Side-chain requirements for a minibinder against a CHY-type domain

An exposed β-strand edge poses a double chemical problem: its backbone needs hydrogen-bond partners to replace water, and the side chains around it need a complementary surface. In the CHY-type domain-containing protein from the Terrabacteria group, such an edge is largely hydrophobic and runs into a polar loop. All structures and binding outcomes described here are computational estimates, and none has been measured.

The target sequence is: MIMIIYGINLDSKGRCKHYHTKQDIVALKCGKCQDYFACYQCHNQLRNHPFESVSVKVASPILCGNCRHFLTYAEYKKGACPYCYHDFNPNCRLHETIYFKE

The starting minibinder, of 93 residues, is: GPPWLEVEFELDEKGWLSKIKVEFSRRPSEAARILARYLPGLFIMIRVPDPKDKNYFIINLYPTPAKISDEYLKRVLEEFEKAIVEVRALVQQ

A model of the two together, with the target as the first chain:
Amino acid sequence: MIMIIYGINLDSKGRCKHYHTKQDIVALKCGKCQDYFACYQCHNQLRNHPFESVSVKVASPILCGNCRHFLTYAEYKKGACPYCYHDFNPNCRLHETIYFKE
Amino acid sequence: GPPWLEVEFELDEKGWLSKIKVEFSRRPSEAARILARYLPGLFIMIRVPDPKDKNYFIINLYPTPAKISDEYLKRVLEEFEKAIVEVRALVQQ
Repeated sequence: MIMIIYGINLDSKGRCKHYHTKQDIVALKCGKCQDYFACYQCHNQLRNHPFESVSVKVASPILCGNCRHFLTYAEYKKGACPYCYHDFNPNCRLHETIYFKE
Repeated sequence: GPPWLEVEFELDEKGWLSKIKVEFSRRPSEAARILARYLPGLFIMIRVPDPKDKNYFIINLYPTPAKISDEYLKRVLEEFEKAIVEVRALVQQ
């Protein structure tokens, strides 16, 4: 599979200029363009459309920038990667409705 | 300005290739797709510097750490050399 992350000022774990704490390592799939972005602000700056949420039932809405595994919504919601055990930023739930829909 | 593309290779402290960095002026999504076609197992990051600082694109290609060896890296570089010919032509169109 192709493992590409887009973003502004990305480091090697997919942290961008907007969210750059140690735990900001997840990339999110836009429902329109189907590409993975470090955050919705990166997406909106790099594309000509607003970030489109994906259904919580989509197979691979999340890409872990630390270990490069694709994750389901259920795996993401547990707060840490099930493959590399790296914690996710708990404050991401403030943007839940930007990224996901039922 | 006129289209451009530059390549930099980064080595780790043991001298193994750790990253290939491609800096270029336009068409980042198409460039990334070409690179991914030739190098399907590598991790690719499309980094855009903050526009207030710089106005160009960076693609970082990361070899797979578990596969590091002379043979693996020779193959990565051989495929990259083929890919970059297409990417350079794309960027300069």

The binder's third strand pairs with the target backbone at Met3, Ile5 and Gly7, flanked by the binder's first helix and fourth strand. Each mutant is compared with the template, meaning the best design so far.

Aspartate in place of Arg47, in the binder's third strand, is a large predicted gain for binding. Both residues lie against target Asn9 and Leu10, but aspartate also hydrogen-bonds to their backbone. A carboxylate can accept bonds from backbone amides, as arginine cannot, which probably outweighs the bonds that binder Val48 and Asp50 lose to target Asn9. This mutant becomes the template.

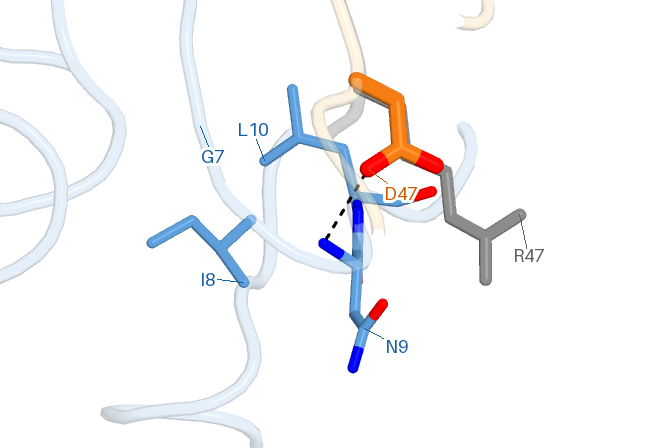
Aspartate (orange) replaces binder Arg47 (gray) beside target residues Gly7 to Leu10 (blue). Dashes in these pictures mark polar contacts in a single prediction; a bond that most other predictions lack is treated as absent in the text.

With arginine in place of Phe43, on the same strand, the complex is predicted to hold far less tightly. The ring contacts target Met3, Ile5, Leu63, Gly65 and Arg68. Arginine keeps only Met3 of these and, although it bonds to the backbone of target Ser12, brings its charge near target Lys13. Lost hydrophobic burial and repulsion plausibly both contribute.

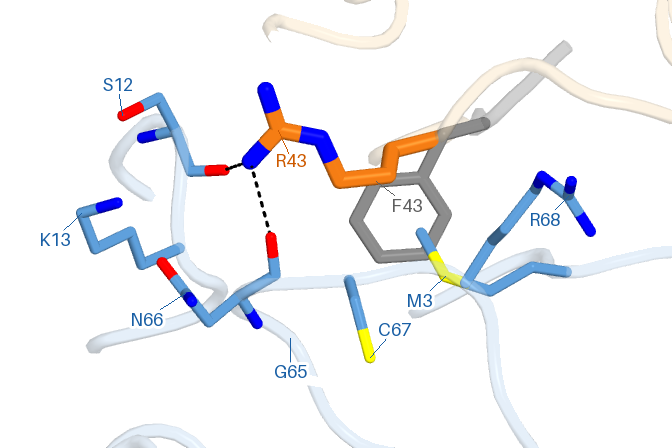
Arginine replaces binder Phe43 near target Met3, Ser12, Lys13 and Arg68.

Given asparagine in place of Met45, also in the third strand, binding is expected to diminish. Methionine extends across target Ile5, Leu10, Ser12, Lys13 and Gly14. The shorter amide retains Ile5 and Leu10 and bonds to the backbone of target Asp11, apparently too little compensation in this template.

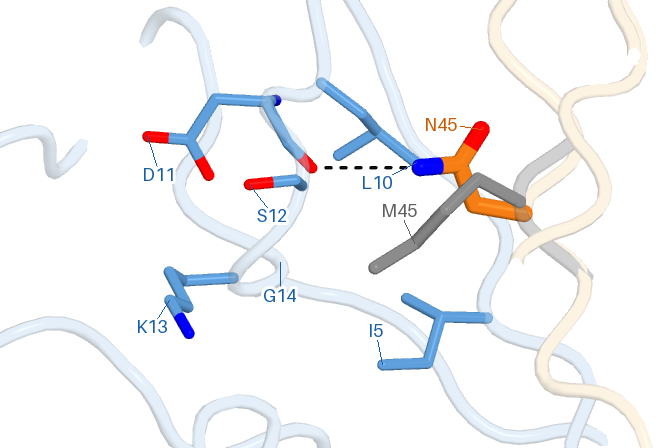
Asparagine replaces binder Met45 beside target Ile5 and Leu10 to Gly14.

The binder bearing glutamate in place of Tyr62, in the fourth strand, underperforms the template in the prediction. Contact with target Ser12 and a backbone hydrogen bond to target Arg68 give way to a salt bridge with that arginine. Binder Phe43 and Met45 also lose contacts, so the charge pair may come at the expense of nearby packing.

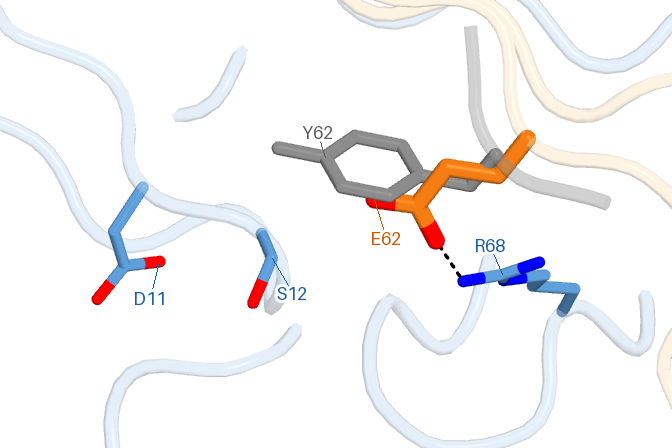
Glutamate replaces binder Tyr62 near target Asp11, Ser12 and Arg68.

On this prediction, serine in place of Ile44, in the third strand, would make binding much weaker. Backbone pairing with target Met3 and Ile5 survives, and serine adds a bond to Met3 and a contact with target Ile2. It no longer covers target Ile4, however, suggesting that the paired strands need nonpolar support.

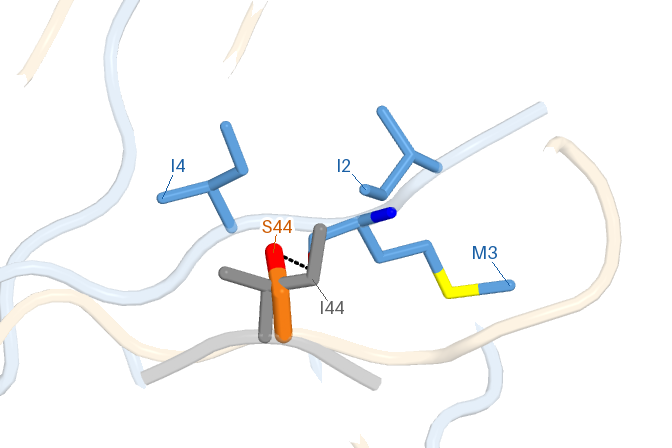
Serine replaces binder Ile44 opposite target Ile2, Met3 and Ile4.

Introducing alanine in place of Ser29, in the first helix, leaves predicted affinity about unchanged. Removing the hydroxyl removes a hydrogen bond to target Tyr6, which alanine only grazes. That bond seems to be worth little, perhaps because water serves equally well.

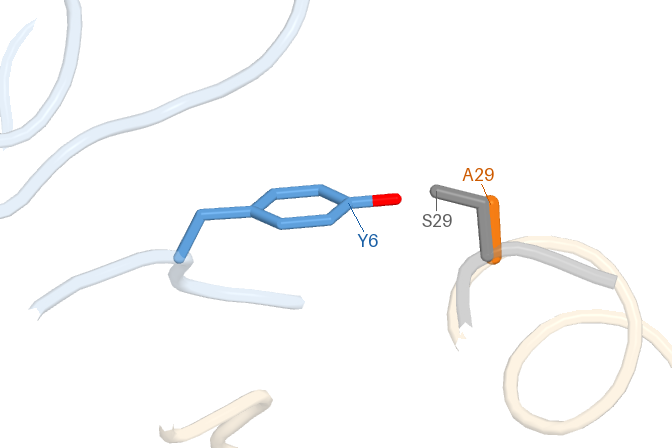
Alanine replaces binder Ser29 beside target Tyr6.

Glycine in place of Asp47 is a large computed loss for binding. The side-chain bonds to the backbone of target Asn9 and Leu10 disappear, and restored bonds from binder Val48 and Asp50 to Asn9 do not make up for them. This supports a specific role for the carboxylate, although glycine may also loosen the strand.

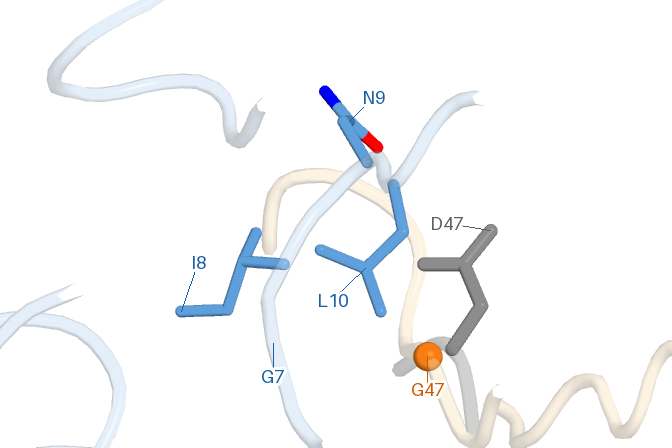
Glycine replaces binder Asp47 beside target Gly7 to Leu10.

The mutant with asparagine in place of Lys14 is modelled to bind about as tightly as the template. Neither side chain at this binder loop position makes a lasting contact with the target, consistent with the charge being dispensable.

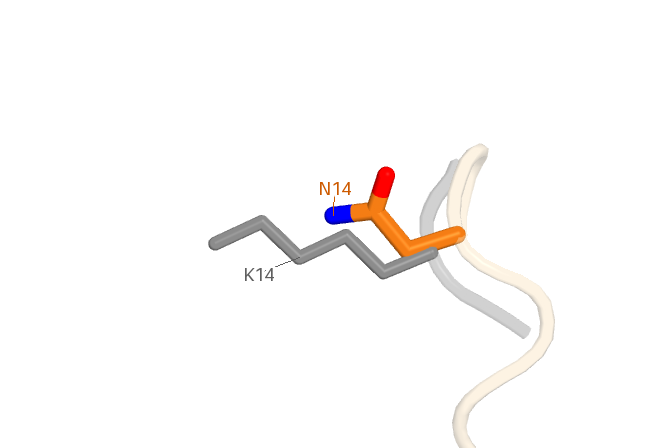
Asparagine replaces binder Lys14, with no target residue close enough to draw.

Given threonine in place of Gly41, in the loop before the third strand, weaker binding is expected. Glycine only brushes target Met3 and threonine has no stable partner, so the contacts do not explain the result. The loop may need a conformation that a β-branched residue adopts poorly.

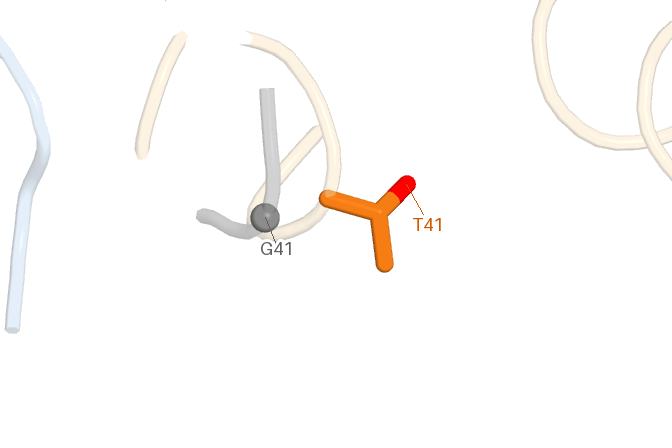
Threonine replaces binder Gly41, with no target residue in range.

The binder bearing phenylalanine in place of Ile44 is predicted to perform like the template. It preserves both the pairing with target Met3 and Ile5 and the contact with target Ile4. Set beside the serine mutant, this suggests that hydrophobic bulk matters more here than exact shape.

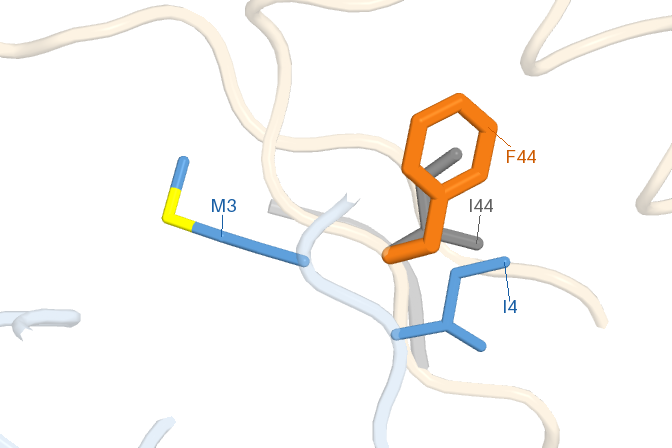
Phenylalanine replaces binder Ile44 opposite target Met3 and Ile4.

Lysine in place of Arg27 would, as computed, make binding essentially no different. The substitution conserves the positive charge at a binder loop position where neither residue steadily engages the target.

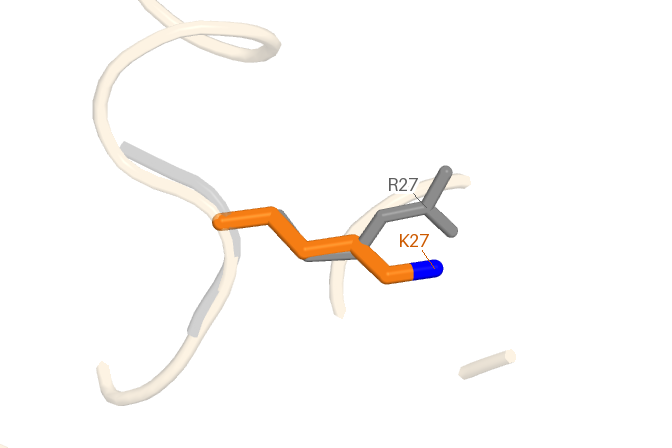
Lysine replaces binder Arg27, with no target residue near enough to show.

Introducing arginine in place of Ala36, in the first helix, decreases predicted affinity. Alanine rests against target Ile2, while arginine reaches target Ile4 as well. The added contact brings a bulky, charged group toward hydrophobic side chains, where the cost of shedding water may exceed the benefit.

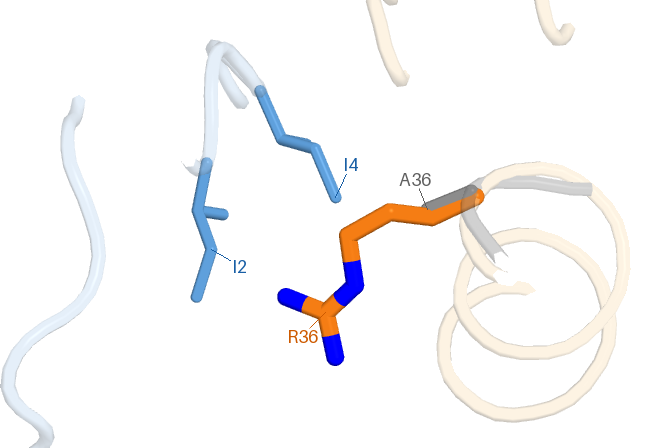
Arginine replaces binder Ala36 beside target Ile2 and Ile4.

Valine in place of Ile46, in the third strand, is a predicted gain for binding. Valine keeps the backbone bonds to target Ile5 and Gly7 and the contact with target Tyr6, but relinquishes target Ile4, which binder Ala32 and Ala36 now touch. The smaller side chain may let the helix settle against the target. This mutant becomes the template, with Asp47 retained.

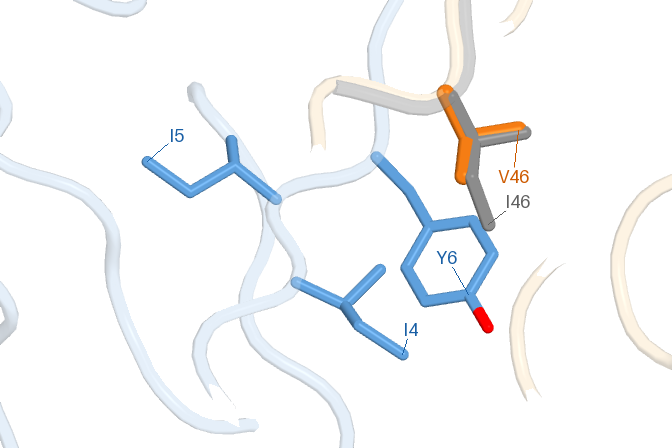
Valine replaces binder Ile46 opposite target Ile4, Ile5 and Tyr6.

With valine in place of Leu42, the complex is computed to be about as tight as with the new template. Either loop residue merely skims target Met3. New contacts elsewhere, from binder Ser29 to target Arg47 and binder Tyr62 to target Arg68, bring no evident advantage.

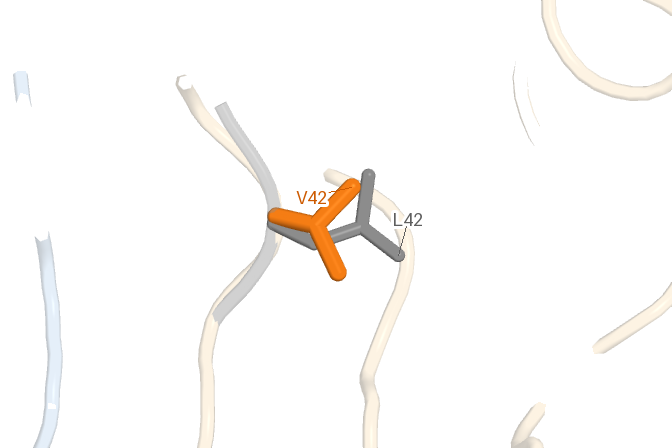
Valine replaces binder Leu42, with no target residue close enough to draw.

Given aspartate in place of Thr64, in a binder loop, binding is expected to be essentially unaltered. Both residues make only marginal contact with target Arg68, and the added negative charge forms no salt bridge.

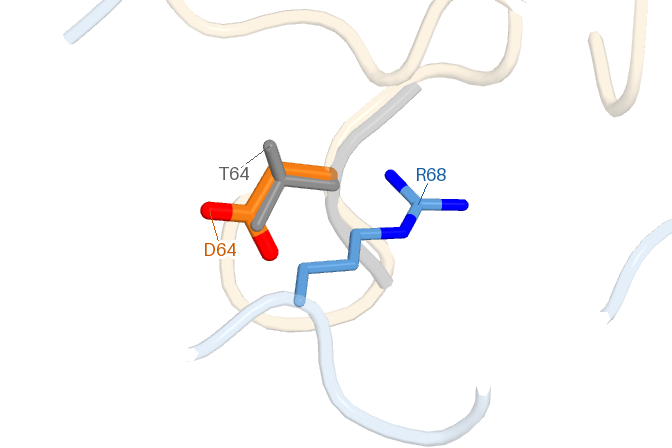
Aspartate replaces binder Thr64 near target Arg68.

The binder bearing aspartate in place of Tyr62 performs like the template in the model. It loses contact with target Ser12 but forms a salt bridge with target Arg68. Unlike glutamate, it preserves the backbone bond to Arg68 and the packing of binder Phe43. This may explain why it is tolerated, although the two acids are tested on different templates.

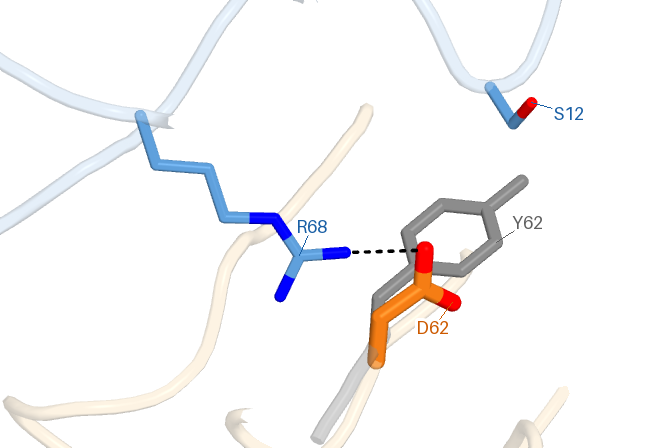
Aspartate replaces binder Tyr62 near target Ser12 and Arg68.

Alanine in place of Ser29, now alongside Val46, is predicted to make no appreciable difference to binding. In this template serine touches target Tyr6 without a hydrogen bond, and alanine lies at the fringe of target Tyr6 and Arg47, so there appears to be little to lose.

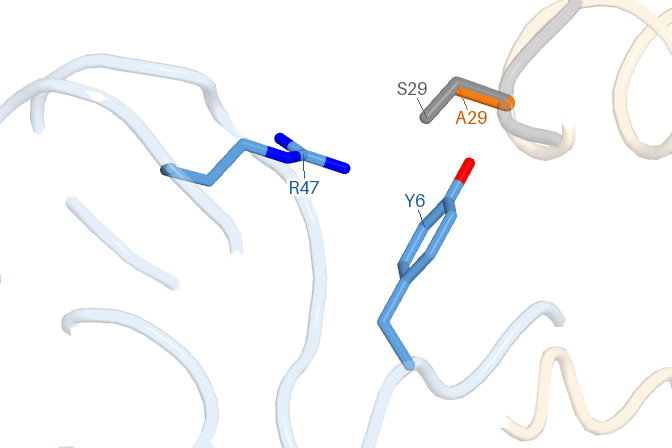
Alanine replaces binder Ser29 near target Tyr6 and Arg47.

Introducing asparagine in place of Met45 into the Val46 template leaves predicted affinity about unchanged. As before, it trades contacts with target Ser12, Lys13 and Gly14 for a bond to the backbone of target Asp11, and binder Phe43 loses some packing. The contacts do not explain why the earlier penalty is absent, a caution against transferring results between templates.

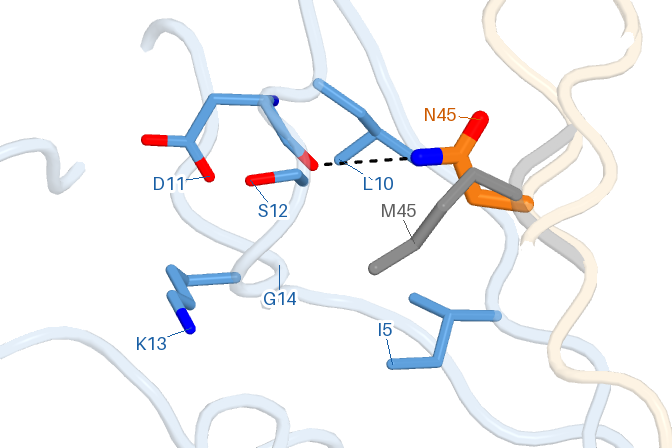
Asparagine replaces binder Met45 near target Ile5, Leu10 and Asp11 to Gly14.

The best design overall carries aspartate in place of Arg47 and valine in place of Ile46. It is predicted to bind far better than the start, with a confidently modelled interface.

Its sequence is: GPPWLEVEFELDEKGWLSKIKVEFSRRPSEAARILARYLPGLFIMVDVPDPKDKNYFIINLYPTPAKISDEYLKRVLEEFEKAIVEVRALVQQ

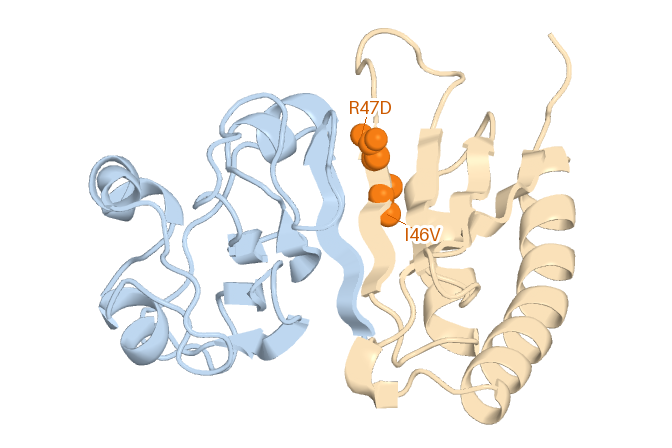
The final complex shows the target in pale blue and the binder in pale orange, with the Val46 and Asp47 side chains as orange spheres.

The predictions favor a binder strand paired with target Met3, Ile5 and Gly7, with binder positions 43 to 47 carrying the interface. They prefer phenylalanine at 43 for the patch around target Ile5 and Leu63, a substantial hydrophobic residue at 44 over target Ile4, compact valine at 46 beside target Tyr6, and aspartate at 47 for the backbone of target Asn9 and Leu10. Methionine is the safer choice at binder position 45, and either tyrosine or aspartate serves at 62. In the binder they disfavor arginine at 36, 43 or 47, serine at 44, glycine at 47, threonine at 41 and glutamate at 62. Added polar contacts bring no predicted gain in these mutants when they displace existing packing.